The target is a hydrogenase maturation protease from a Terriglobia bacterium, and the sequence shown may be one domain of it.

Target sequence: MEASTENDRVAIRVLGLGNEILADDAFGILAAREVEHAYGAQVEFRCSSSAGFGLLDDLLGATRLLVVDTIITGSAKPGTVYVFTSDQVDTAPGGSPHFLGLFEVVELARRLHLPVPEQTTIIAVEAADSTTAGGPIHPDVLSAIPEVVERAGQRLGIGSPGRIERYENGLPMASQNLLA

Starting binder sequence: GLTPEEEEEEEREAAPFDEESRKVIQRYFRLMRRLAELQRRARRLAGERGEEAPGEDVEEMRELEARMAALEPELLRRLAEWRRRKAERERRR

All structures and binding effects here are predicted by computer, and none has been measured in a laboratory.

Q: Does the M68E variant show enhanced predicted affinity over the starting design?

A: No, it is greatly diminished. Met68, in the binder's second helix, rests against the target's Arg111. Glutamate might seem a natural partner for arginine, but the candidate cannot be placed on the target with confidence. This position may need methionine's nonpolar surface more than a charge.

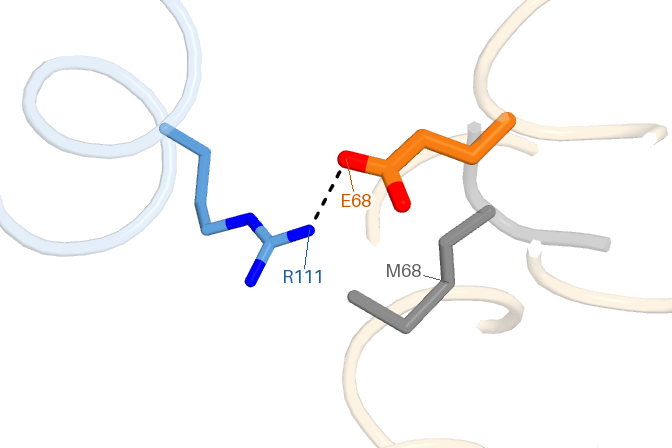
M68E beside the target's Arg111, with the old side chain in gray, the new one in orange and target residues in blue. Here and below, any dashes link polar atoms that lie close in one sampled model; the text follows the consensus of the predictions, so the two can differ.

Q: If I introduce F29W, does predicted binding go down?

A: Yes, it drops. Phe29, in the binder's first helix, lies against the target's Phe53, Glu104 and Leu108. With tryptophan there, no reliable bound arrangement emerges. The larger double ring may not fit the space that phenylalanine fills.

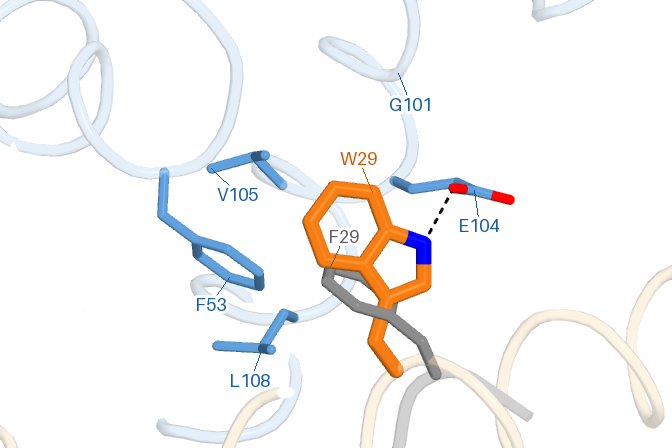
F29W with the target's Phe53, Glu104, Val105 and Leu108.

Q: Is E72F something I'd regret ordering, going by predicted binding?

A: Probably, as binding gets much worse. Glu72, in the binder's second helix, touches the target's Leu112. A leucine neighbor might suggest a hydrophobic replacement, yet phenylalanine leaves the binder's placement uncertain. Losing the acidic group could be responsible, though the contact with Leu112 alone does not explain it.

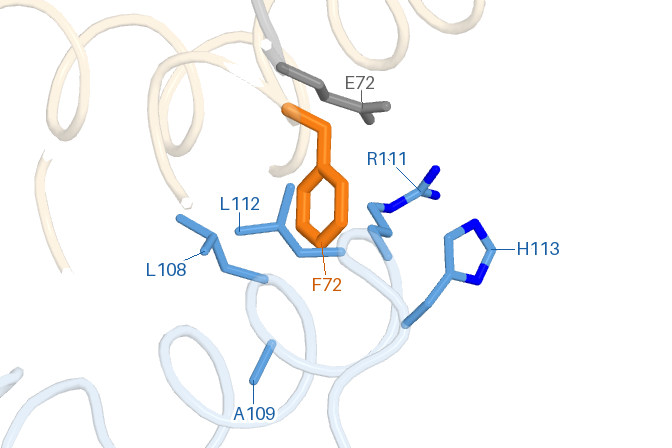
E72F laid onto the earlier design's pose, near the target's Leu108, Arg111 and Leu112.

Q: Does R83L enhance predicted affinity over the best design so far?

A: No, it diminishes it. Arg83, in the binder's second helix, leans on the target's Leu56 and forms a salt bridge with Asp57. Leucine could offer nonpolar contact but cannot pair with aspartate, a plausible reason for the decline. The candidate has no dependable pose in which to check this.

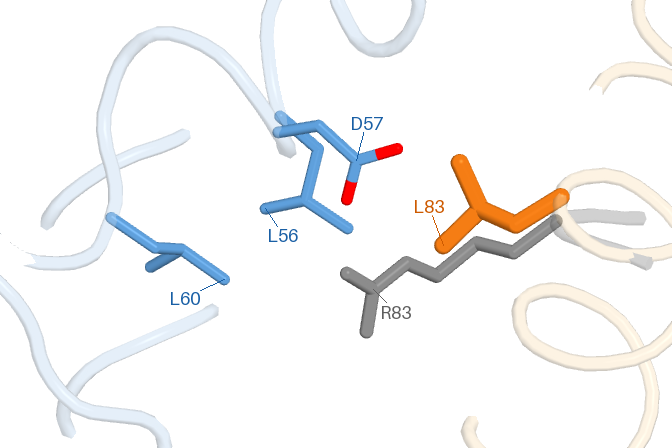
R83L laid onto the earlier design's pose, near the target's Leu56, Asp57 and Leu60.

Q: So if I introduce M32N, is binding expected to go down?

A: Yes, it drops sharply. Met32, in the binder's first helix, stretches across Glu104, Glu107 and Leu108 on a target helix. Asparagine is shorter and polar, and probably cannot cover the same surface. How this candidate would sit on the target is unclear.

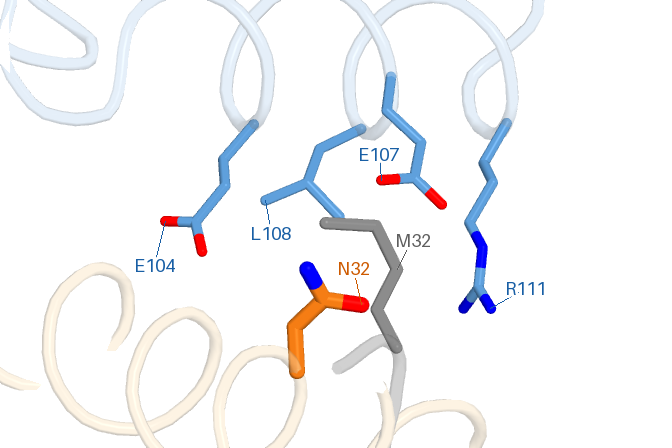
M32N with the target's Glu104, Glu107, Leu108 and Arg111.

Q: Would I regret ordering L79Y, as far as modelled binding goes?

A: No, it improves binding greatly. Leu79, in the binder's second helix, touches only the target's Phe53. Tyrosine keeps that contact, reaches the target's Leu56, Leu60 and Leu114, and hydrogen-bonds to Asp57. A broad ring with a polar tip appears well suited to a hydrophobic patch bordered by an acid.

The pose also shifts. The binder's Tyr28 gains a hydrogen bond to the target's Arg111, its Glu72 gains a salt bridge to the same arginine, and its Arg43 pairs with the target's Asp90. Meanwhile, the binder's Trp82 leaves the target's Gly54, and Arg83 leaves Leu56. The benefit may therefore extend beyond the tyrosine's own contacts. L79Y is carried forward, and this candidate becomes the best design so far.

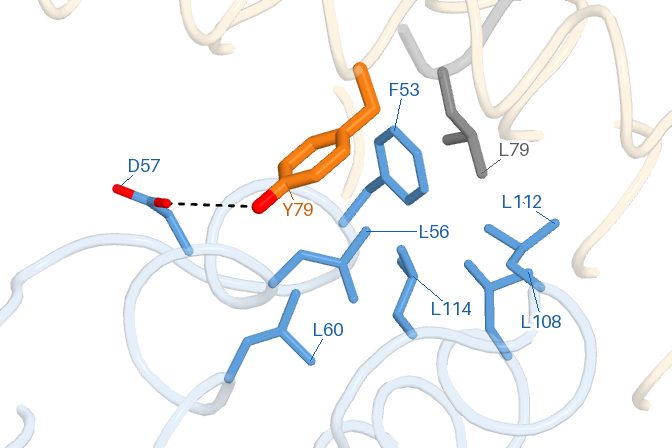
L79Y with the target's Phe53, Leu56, Asp57, Leu60 and Leu114.

Q: Does the M32Q variant show enhanced computed affinity over the best design so far?

A: No, it is diminished. The binder's Gln32 touches the target's Glu104 and hydrogen-bonds to its backbone, but gives up methionine's contacts with Glu107 and Leu108. Elsewhere, the binder's Arg43 parts from the target's Asp90, and Leu76 from Leu114. The new hydrogen bond apparently does not repay the lost contacts.

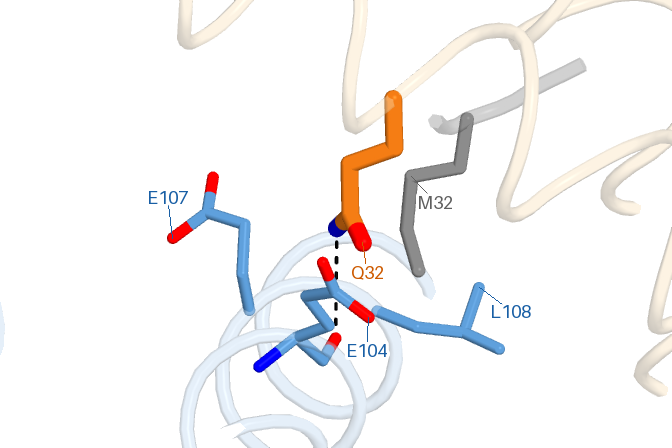
M32Q with the target's Glu104, Glu107 and Leu108.

Q: If I introduce R77E, does modelled binding go down?

A: No, it holds steady. Position 77 is in the binder's second helix, but neither arginine nor glutamate makes lasting contact with the target, which probably explains why reversing the charge matters so little. The substitution is not kept.

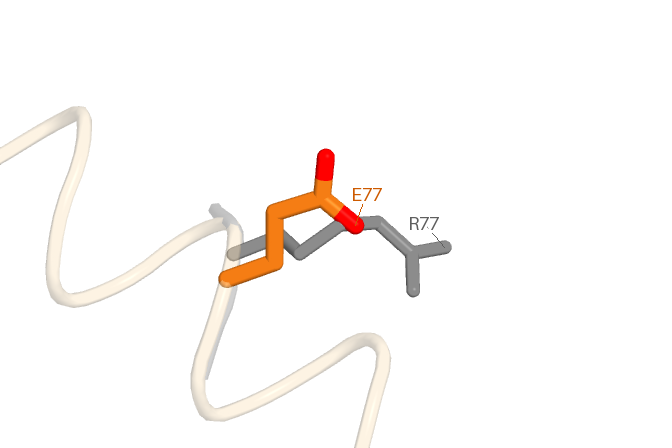
R77E, with no target residue close enough to be drawn.

Q: Is E13K an order I'd regret, in terms of predicted binding?

A: Not really, since binding is about the same. In the shifted pose, Glu13 of the binder's first helix touches the target's Gly52, makes a backbone-to-backbone hydrogen bond with Phe53, and sits near the like-charged Glu104. Lysine removes that repulsion but has no persistent target contact, and the salt bridge from the binder's Glu72 to the target's Arg111 also disappears. These effects may cancel, or each may be small. Glu13 stays.

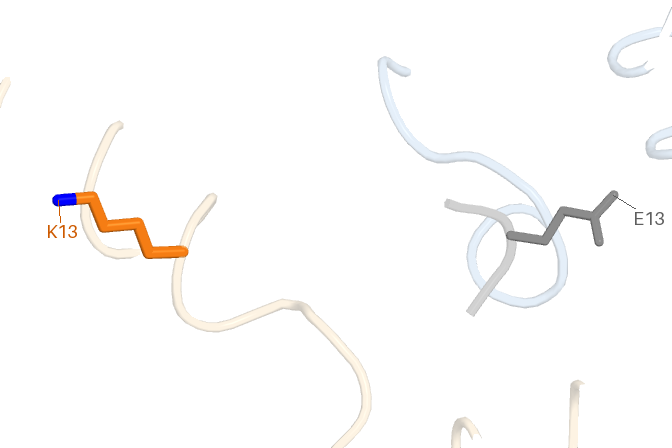
E13K with the old binder laid onto the new pose, and no target residue close enough to be drawn.

Q: Does Y28Q give enhanced predicted affinity over the best design so far?

A: No, it is comparable. Tyr28, in the binder's first helix, lies against the target's Leu108 and hydrogen-bonds to Arg111. Glutamine keeps the leucine contact without that bond, suggesting that neither the bond nor the ring contributes much. Tyr28 is retained.

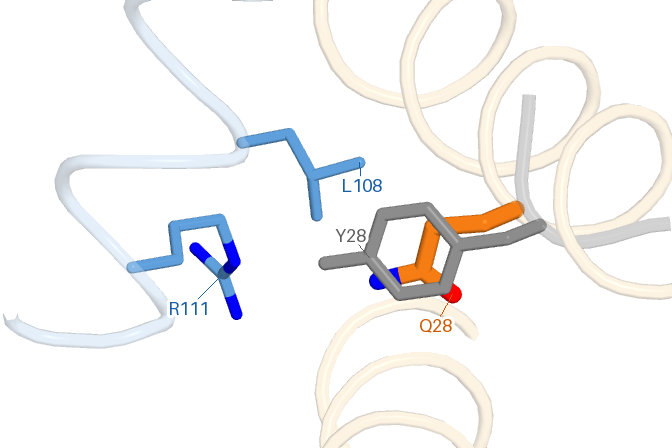
Y28Q with the target's Leu108 and Arg111.

Q: So if I introduce E72M, does computed binding go down?

A: Yes, it falls steeply. The binder's Glu72 now pairs with the target's Arg111 as well as touching Leu112, and methionine leaves the complex without a trustworthy pose. Together with E72F, this suggests a preference for an acidic or polar side chain. The salt bridge is unlikely to be the whole reason, because Glu72 mattered before it formed, and E13K loses it without evident cost.

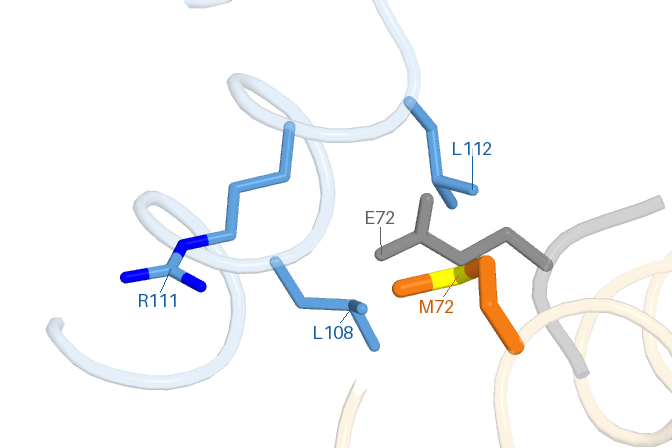
E72M with the target's Leu108, Arg111 and Leu112.

Q: Would I regret ordering L75V, judging by expected binding?

A: Probably, because binding gets worse. Leu75, in the binder's second helix, meets the target's Phe53 in the current pose. Valine only grazes Phe53 and Leu112, and the binder's Arg43 loses its salt bridge to the target's Asp90. Valine is still hydrophobic, but it seems too short here and is generally less favorable in a helix.

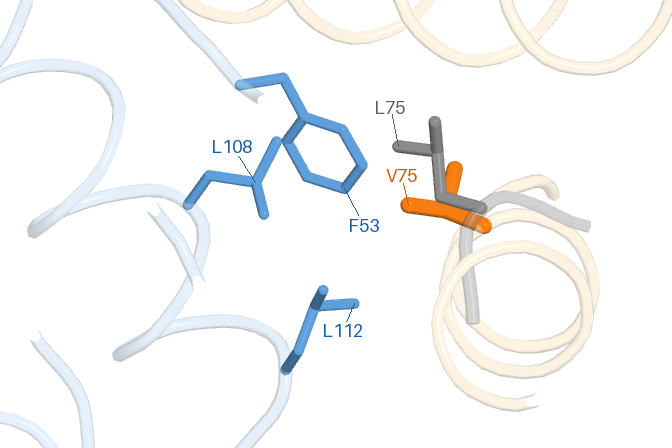
L75V with the target's Phe53, Leu108 and Leu112.

Q: Does the M32F variant show enhanced modelled affinity over the best design so far?

A: No, it is diminished. The binder's Phe32 keeps methionine's contacts with the target's Glu104, Glu107 and Leu108, and adds Arg111. However, the binder loses its hydrogen bonds from Tyr28 to Arg111 and from Tyr79 to Asp57, along with the salt bridge from Arg43 to Asp90. The rigid ring may disturb the wider fit. Taken with the asparagine and glutamine results, this points to a need for a side chain that is both nonpolar and flexible.

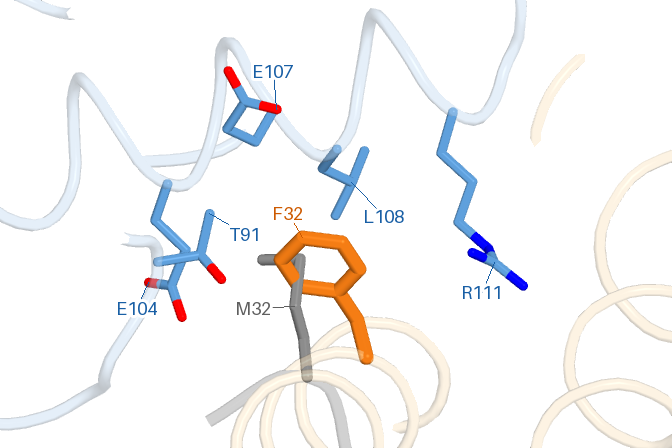
M32F with the target's Glu104, Glu107, Leu108 and Arg111.

Q: If I introduce R83Y, is binding predicted to go down?

A: Yes, it drops a long way. The binder's Arg83 forms a salt bridge with the target's Asp57, whereas tyrosine merely brushes that residue. As with leucine at this position, the missing positive charge is the likely cause.

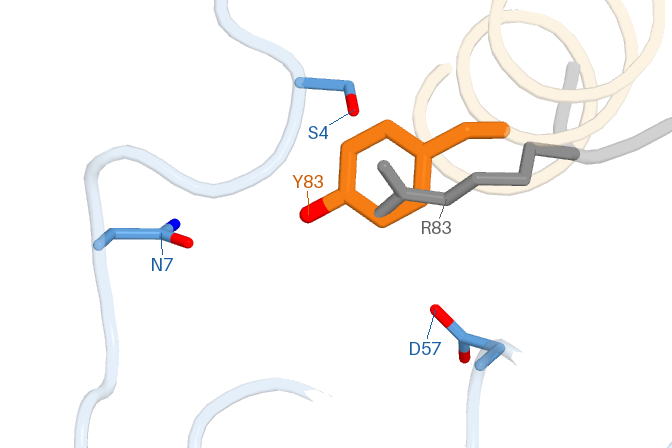
R83Y with the target's Ser4, Asn7 and Asp57.

Q: Is I25L something I'd regret ordering, going by computed binding?

A: No, it improves binding. Ile25, in the binder's first helix, touches the target's Phe53, and leucine reaches the adjacent loop residue Gly52 too. The binder's Ser21 and Arg78 also come to rest on Phe53 while its Phe17 loses that contact, and Glu72 settles against the target's Arg111. Leucine is the same size as isoleucine but branches farther from the backbone, which may let the binder fit more closely around Phe53. I25L is carried forward.

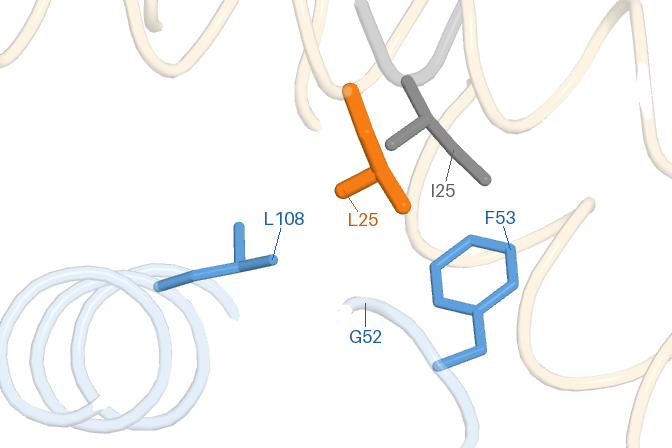
I25L with the target's Gly52, Phe53 and Leu108.

The best design overall combines L79Y and I25L. It is predicted to bind far better than the starting design, and its interface is modelled with confidence.

Final binder sequence: GLTPEEEEEEEREAAPFDEESRKVLQRYFRLMRRLAELQRRARRLAGERGEEAPGEDVEEMRELEARMAALEPELLRRYAEWRRRKAERERRR

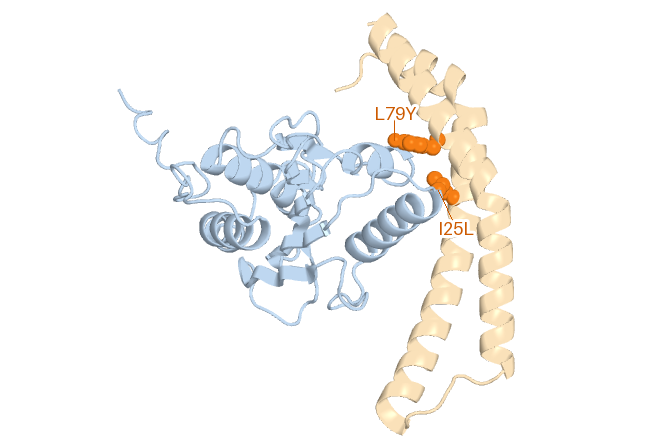
The whole final complex, with the target in pale blue, the binder in pale orange and the side chains that differ from the start as orange spheres.

The predictions favor a binder that surrounds the target's Phe53 and satisfies the nearby Asp57. That means leucine at binder position 25, tyrosine at 79 to span the hydrophobic patch and hydrogen-bond to Asp57, and positively charged arginine at 83. In the final model, the binder's Trp82 also contacts this region and its Lys86 pairs with Asp57, though neither position was varied.

Along the target's stretch from Glu104 to Leu112, the predictions favor phenylalanine at binder position 29, flexible methionines at 32 and 68, and glutamate at 72. The binder's Arg33, also untested, pairs with Glu104. Positions 13, 28 and 77 tolerate the substitutions tried.

The changes to avoid, by these predictions, are a larger ring at 29, an amide or aromatic side chain at 32, an acid at 68, a hydrophobic replacement at 72, a shorter side chain at 75, and loss of the positive charge at 83.